# Substitutions in a nanobody against ThiS

A loop glycine, with no side chain to shield its backbone, marked this site on the sulfur carrier protein ThiS from Bacteroidota. Beside it lay a phenylalanine, and nearby a short helix presented a glutamate. All structures and binding effects here came from computation, with nothing measured.

Target sequence: MEILLNNKPDKIEGFKKLTVKELLNLKKYTYKMLIVRVNDKTVKSDDYEKTYIKEGDNVAVIHLMTGG

Starting nanobody: QVQLVESGGGSVQAGGSLRLSCAASGQTSKLLLLGWFRQAPGKEREGVAALRVLGGTTYYADSVKGRFTVSLDNAKNTVYLQMNSLKPEDTALYYCAAAKFIDDDNPLGLNKDYWGQGTQVTVSA

Modelled complex:
Amino acid sequence: MEILLNNKPDKIEGFKKLTVKELLNLKKYTYKMLIVRVNDKTVKSDDYEKTYIKEGDNVAVIHLMTGG
Amino acid sequence: QVQLVESGGGSVQAGGSLRLSCAASGQTSKLLLLGWFRQAPGKEREGVAALRVLGGTTYYADSVKGRFTVSLDNAKNTVYLQMNSLKPEDTALYYCAAAKFIDDDNPLGLNKDYWGQGTQVTVSA
Repeated sequence: MEILLNNKPDKIEGFKKLTVKELLNLKKYTYKMLIVRVNDKTVKSDDYEKTYIKEGDNVAVIHLMTGG
Repeated sequence: QVQLVESGGGSVQAGGSLRLSCAASGQTSKLLLLGWFRQAPGKEREGVAALRVLGGTTYYADSVKGRFTVSLDNAKNTVYLQMNSLKPEDTALYYCAAAKFIDDDNPLGLNKDYWGQGTQVTVSA
């Protein structure tokens, strides 16, 4: 499948859809301070396991730098 | 180039418990699904339980829900099947299987990329 990830096309092998949690683990986005948006909707960390990403979705994953 | 090796099979009385292990080796980084399948004598192979590697979502056949639990130890590349409240109808050759894809419509389907050689489970009345 292909998505838009941080404004760049990204091909994801082996899925027709995947959860936000799966995407974060696949891309190794393991930071504690993240903002995740799917199609302009913010996804809270409690919802990572139940929010699906599918073909053509616009996904933003933003690492928030805090205090060092 | 993935090898799957099952262990933990044996004979047990009805109502008993067994834990199966499946060690995965080789090029395991692309595996997305790990699962357990079984084949009783004279029957078709069937899916029992599976787990999505990246998210941890599990799937179970209706016949084993509430009695069997699939789990994964990522550090050891080992998937387990905890089988409780065993019945004679659970007697079968149990196979570990893996896939590089997720079939959302049939996660317990037989269309898997890699298979183990099986471990026998025998449950006596």

Numbering runs sequentially along each chain, without an antibody scheme. In the starting model, binder Leu32 (CDR1) and Phe101, Ile102 and Asp104 (CDR3) met the target loop from Gly14 to Lys17, while Arg52 and Leu54 (CDR2) reached the helix. Each variant was built on and compared with the best design so far, called the template.

## Asp104→Asn

Binder Asp104 rested against target Lys17. The Asp104→Asn variant was predicted to bind much less strongly than the template. Asparagine kept the contact, so the lost negative charge may have mattered beside this lysine-rich loop, although no salt bridge had been modelled.

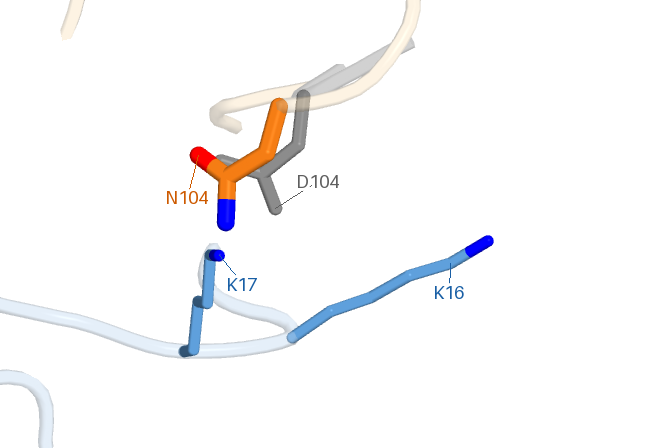
Asp104→Asn near target Lys16 and Lys17, with the old side chain gray, the new one orange and target residues blue. Only one of the repeated predictions is pictured each time, with dashes for its possible hydrogen bonds; a bond that most other predictions lack is treated as absent in the text.

## Leu54→Arg

Binder Leu54 lay against target Phe15, Glu22, Asn25 and Leu26, and its backbone hydrogen-bonded to Asn25. With arginine there, predicted binding strength shrank sharply. No reliable pose emerged; a long, charged side chain probably suited this partly hydrophobic patch poorly.

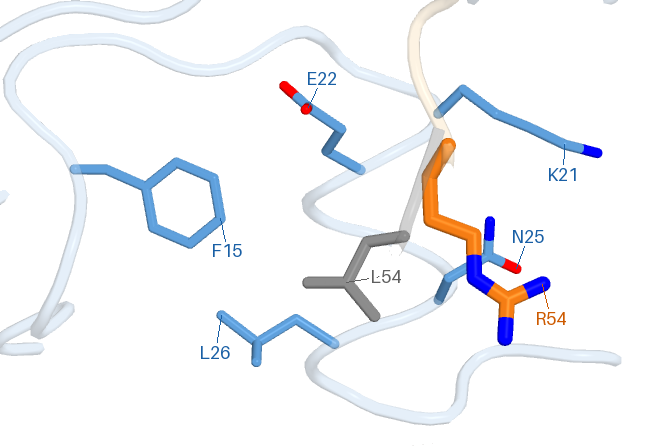
Leu54→Arg with target Phe15, Glu22, Asn25 and Leu26.

## Leu54→Val and Ile102→Leu

This variant shortened the same leucine and replaced binder Ile102, which touched target Phe15 and shared a backbone hydrogen bond with Gly14. There was reason to expect far weaker binding. The complex could not be modelled with confidence. Both substitutions kept hydrophobic character, suggesting that shape mattered, but neither could be blamed individually.

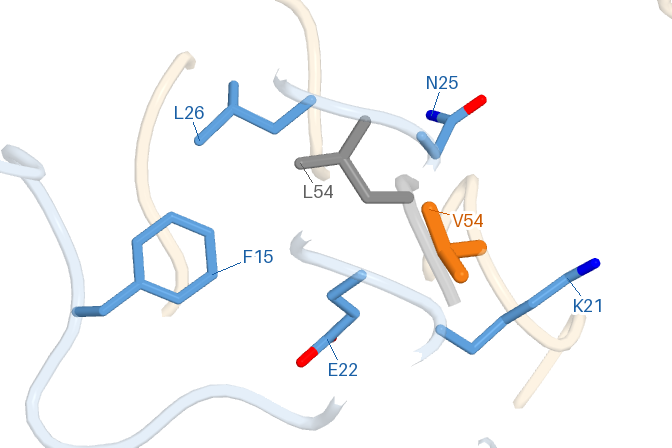
Leu54→Val with target Phe15, Glu22, Asn25 and Leu26.

## Thr57→Pro and Lys100→Asn

Binder Thr57 had no steady target contact, and Lys100 only grazed target Gly14. With both replaced, the computed verdict was improvement, and this variant became the template.

Pro57 settled against target Tyr52, while Asn100 still only grazed Gly14. Binder Arg52 added close contact with target Glu22 and a hydrogen bond to the Lys17 backbone. The backbone of binder Gly55 bonded to target Thr19, and Leu54 left Phe15. Proline may have stiffened CDR2 in a useful shape, though its effect was never separated from that of Asn100.

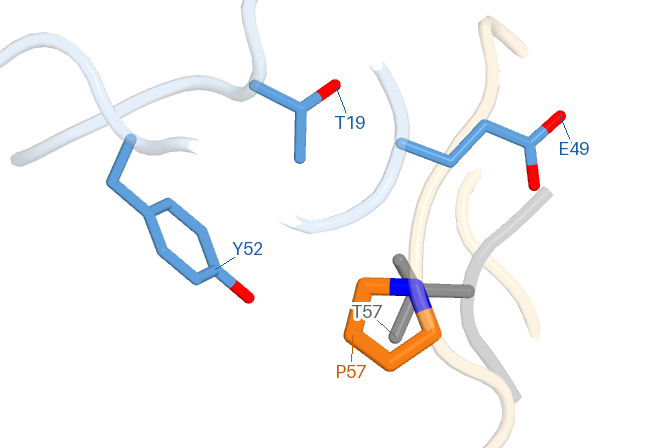
Thr57→Pro near target Thr19, Glu49 and Tyr52, with the old binder laid onto the new pose.

## Gly55→Asn and Phe101→Pro

Binder Gly55 supplied the backbone bond to target Thr19, and Phe101 covered target Gly14. In the model, this variant seemed to bind far less strongly than the template.

Asn55 touched target Lys21 instead of bonding to Thr19, while Pro101 stayed against Gly14. Binder Asp104 traded its Lys17 contact for a hydrogen bond to the Lys16 backbone, and Arg52 and Pro57 gained contacts with Phe15 and Thr19, respectively. Either substitution could have distorted its loop.

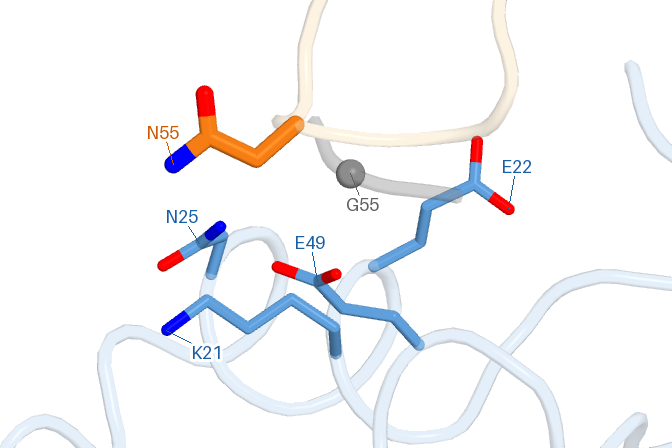
Gly55→Asn with target Lys21, Glu22, Asn25 and Glu49.

## Gly55→Arg

Here the glycine bonded to target Thr19 was replaced alone. Computed binding strength fell. Arg55 leaned on target Lys21, and the Thr19 bond disappeared. Binder Arg52 lost its close fit against Glu22, while Leu54 regained Phe15. Since asparagine had also lost the bond, this turn probably needed glycine's small size or backbone freedom.

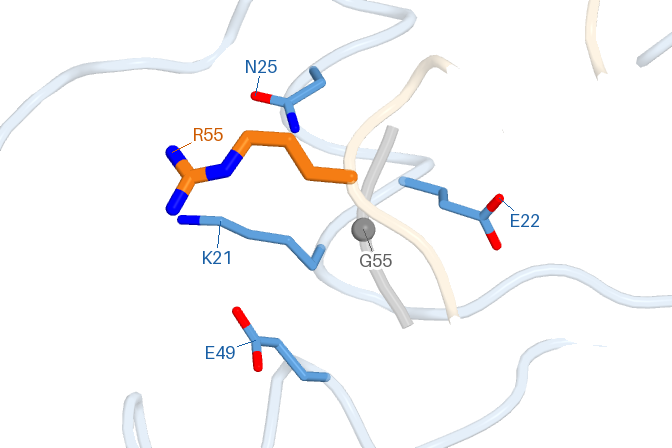
Gly55→Arg with target Lys21, Glu22, Asn25 and Glu49.

## Gly56→Gln

Binder Gly56 only brushed target Thr19 and Glu49. Glutamine there was expected to make binding much weaker. It made slight contact with target Glu22 and Glu49, and Leu54 regained Phe15. However, the Gly55 bond to Thr19 vanished, as did the Arg52 bond to Lys17 and its close fit against Glu22. The added side chain apparently unseated CDR2.

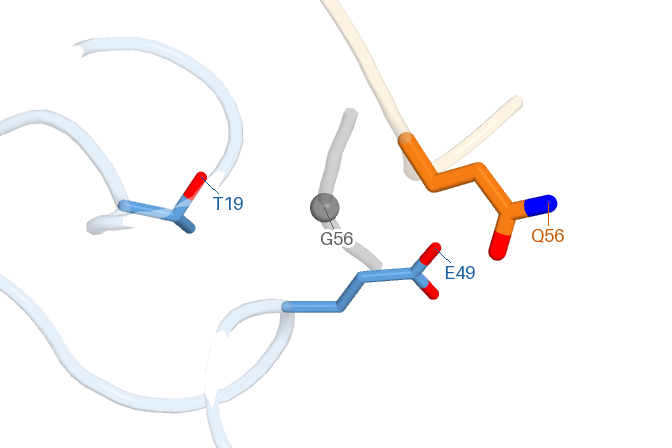
Gly56→Gln near target Thr19 and Glu49.

## Leu54→Tyr and Pro57→Leu

In the template, binder Leu54 met target Glu22, Asn25 and Leu26, and Pro57 met target Tyr52. The prediction for this pair was severe impairment. Tyr54 kept leucine's contacts, but Leu57 hardly reached the target tyrosine. The Arg52 and Gly55 bonds to Lys17 and Thr19 were lost, along with the close fit of Arg52 against Glu22. Extra bulk or the missing proline could have shifted the loop.

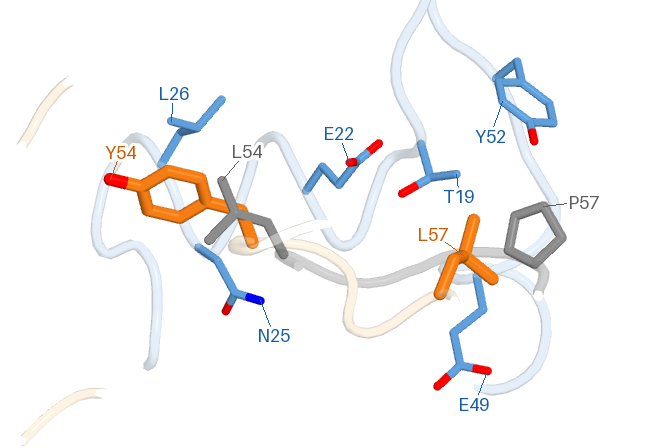
Leu54→Tyr and Pro57→Leu with target Thr19, Glu22, Asn25, Leu26 and Tyr52.

## Arg52→Tyr and Leu54→Phe

Binder Arg52 formed a salt bridge with target Glu22 and bonded to the Lys17 backbone, while Leu54 lay along the helix. The doubly aromatic variant was predicted to bind far less strongly than the template. It gave no dependable pose. Losing the salt bridge was a plausible cause, but crowding by either ring was also possible.

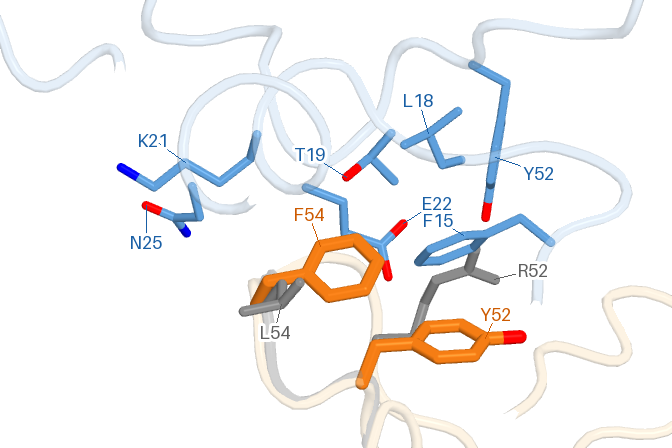
Arg52→Tyr and Leu54→Phe laid onto the earlier design's pose, with target Phe15, Thr19, Glu22 and Asn25.

## Arg52→Ala

This substitution cut back the binder side chain linking target Glu22 and Lys17. Modelled binding strength dropped steeply. Ala52 scarcely reached Glu22, and the Gly55 bond to Thr19 also went. A new salt bridge between binder Asp103 and target Lys16 did not compensate, suggesting that arginine helped seat all of CDR2.

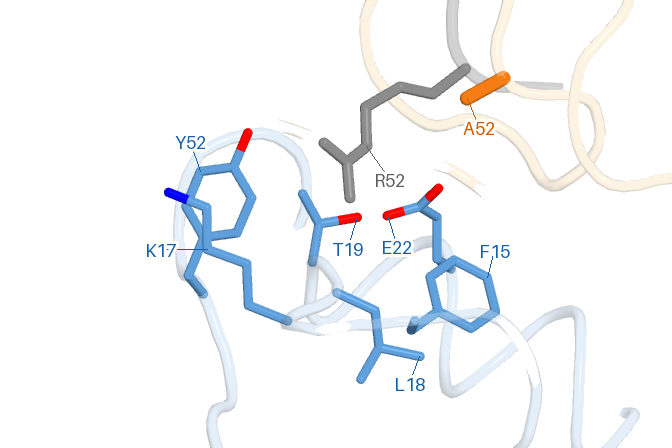
Arg52→Ala with target Lys17, Thr19 and Glu22.

## Arg52→Asp and Tyr59→Phe

This variant reversed the binder charge facing target Glu22 and removed the hydroxyl from binder Tyr59, which skimmed target Tyr52. There was reason to expect much weaker binding. No trustworthy pose was found. Repulsion between aspartate and Glu22 seemed likely, while the effect of Phe59 remained unknown.

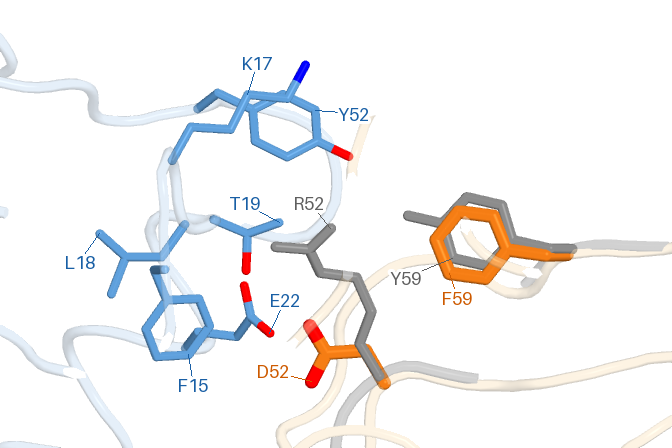
Arg52→Asp and Tyr59→Phe laid onto the earlier design's pose, with target Lys17, Glu22 and Tyr52.

## Arg52→Lys

Lysine preserved the positive charge that binder Arg52 offered target Glu22. The computed verdict was a large impairment, and the binder's placement became uncertain. Charge alone was apparently insufficient: lysine lacks the broad guanidinium group that can hydrogen-bond to a carboxylate and a backbone carbonyl at once.

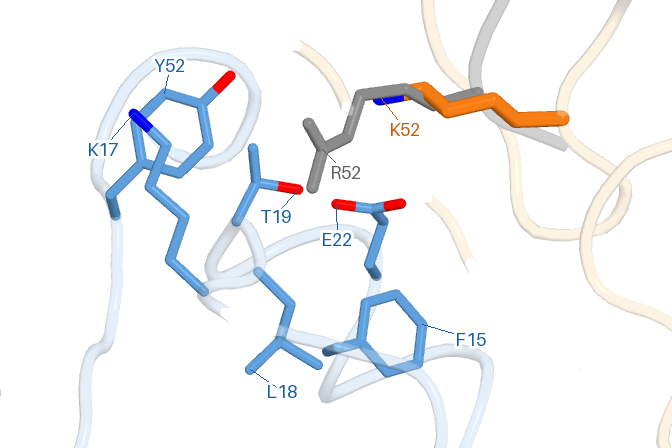
Arg52→Lys with target Lys17, Thr19 and Glu22.

## Arg52→His

Histidine next replaced the binder arginine spanning target Glu22 and Lys17. This variant seemed, in the model, to bind much less strongly than the template. His52 touched and hydrogen-bonded to Glu22, and Leu54 regained Phe15, but the salt bridge and the bonds to Lys17 and Thr19 were absent. Shorter and mostly neutral, histidine probably filled only part of arginine's role.

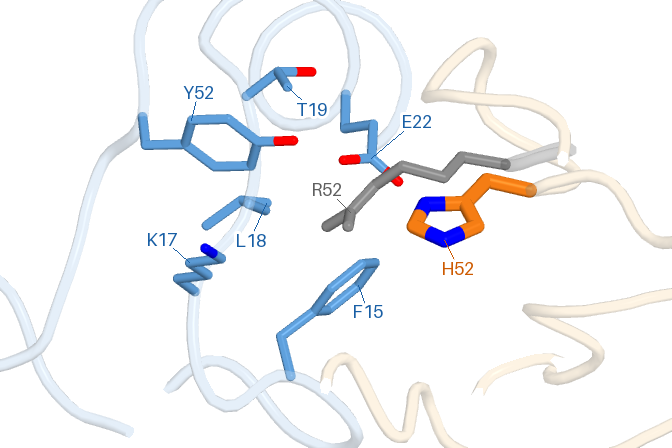
Arg52→His with target Lys17, Thr19 and Glu22.

## Gly56→Asp

Binder Gly56, at the edge of target Thr19 and Glu49, received an acidic side chain. Predicted binding strength shrank greatly. Asp56 formed a salt bridge with target Lys21 but also pressed against the like-charged Glu49. As with glutamine, the Gly55 bond to Thr19 and the close fit of Arg52 against Glu22 were lost, suggesting that a side chain here disturbed the loop whatever its charge.

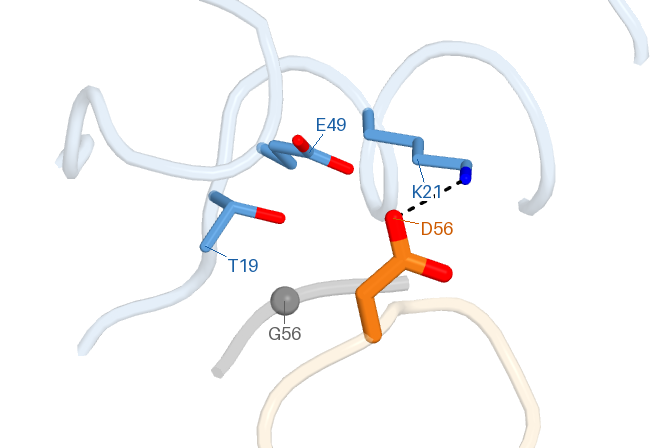
Gly56→Asp with target Thr19, Lys21 and Glu49.

## Phe101→Ile

Binder Phe101 lay over target Gly14. Isoleucine was expected to make binding weaker. It kept that contact, so the contacts did not explain the loss. A flat ring may cover exposed glycine backbone better than a branched chain does.

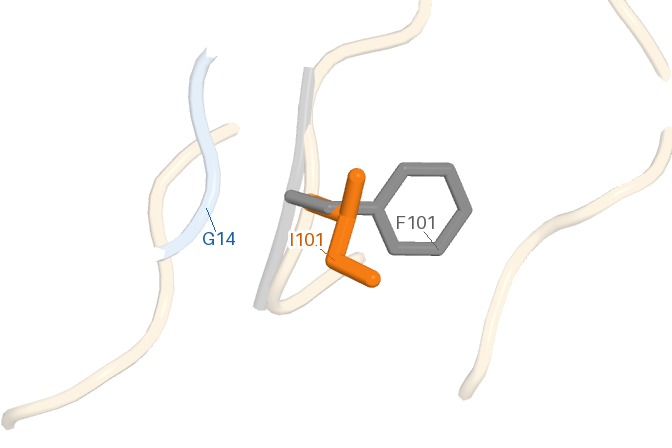
Phe101→Ile beside target Gly14.

## Leu54→Asn

A polar residue of similar size replaced binder Leu54, which touched target Glu22, Asn25 and Leu26. The predicted verdict was major impairment. Asn54 retained Glu22 and Asn25, including the backbone bond, but lost Leu26. Binder Arg52 loosened against Glu22, and Gly55 released Thr19. Leucine's hydrophobic tip probably helped hold CDR2 against the helix.

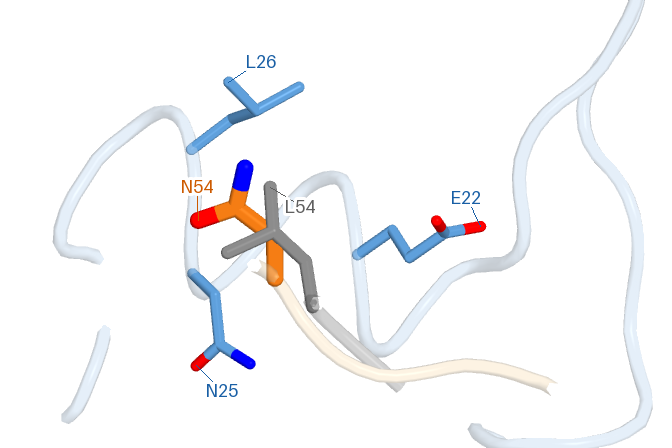
Leu54→Asn with target Glu22, Asn25 and Leu26.

## Leu32→Phe

Binder Leu32 sat against target Gly14 and Phe15. The Leu32→Phe variant was predicted to bind more strongly than the template and replaced it. Phe32 kept those contacts and reached target Leu26, while binder Phe101 gained Phe15 and Lys16. The larger ring probably filled hydrophobic space between the target's loop and helix.

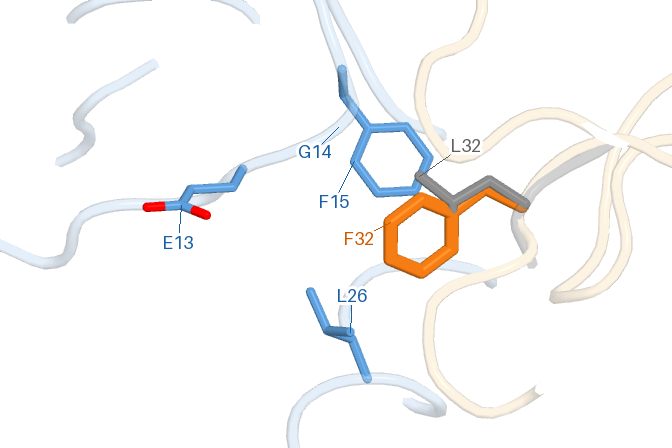
Leu32→Phe with target Glu13, Gly14, Phe15 and Leu26.

## The resulting design

The best design carried Leu32→Phe, Thr57→Pro and Lys100→Asn. Its interface was modelled with confidence, and its predicted binding was far stronger than that of the starting nanobody.

Final sequence: QVQLVESGGGSVQAGGSLRLSCAASGQTSKLFLLGWFRQAPGKEREGVAALRVLGGPTYYADSVKGRFTVSLDNAKNTVYLQMNSLKPEDTALYYCAAANFIDDDNPLGLNKDYWGQGTQVTVSA

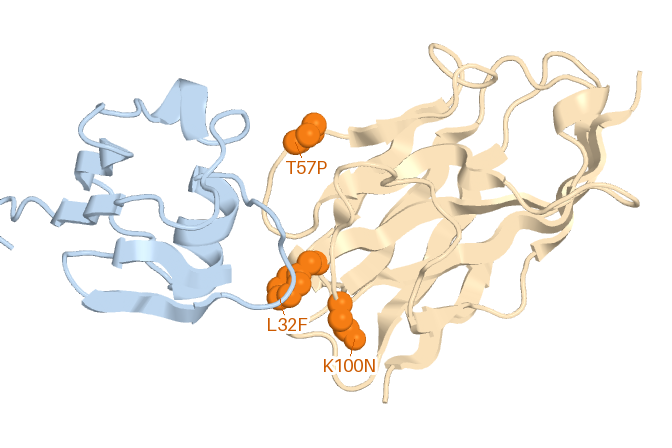
The whole final complex, with the target pale blue, the binder pale orange and side chains that differ from the start as orange spheres.

## What this target wants from a binder

Around target Gly14, Phe15 and Leu26, the predictions favored hydrophobic cover, with phenylalanines at binder positions 32 and 101. Ile102 supplied a backbone bond to Gly14, though it was never varied alone. Near target Lys17, aspartate at binder position 104 was preferred to its neutral amide.

At the helix, the predictions favored binder Arg52, linking target Glu22 to the Lys17 backbone, and Leu54, reaching Asn25 and Leu26. Glycines at binder positions 55 and 56 appeared to preserve the backbone bond to target Thr19. Pro57, against target Tyr52, was favored as a pair with Asn100.

The models argued against replacing Arg52, even with lysine, against polar or charged residues at position 54, and against side chains on either glycine. New salt bridges at the margins did not make up for disturbing the central CDR2 contacts.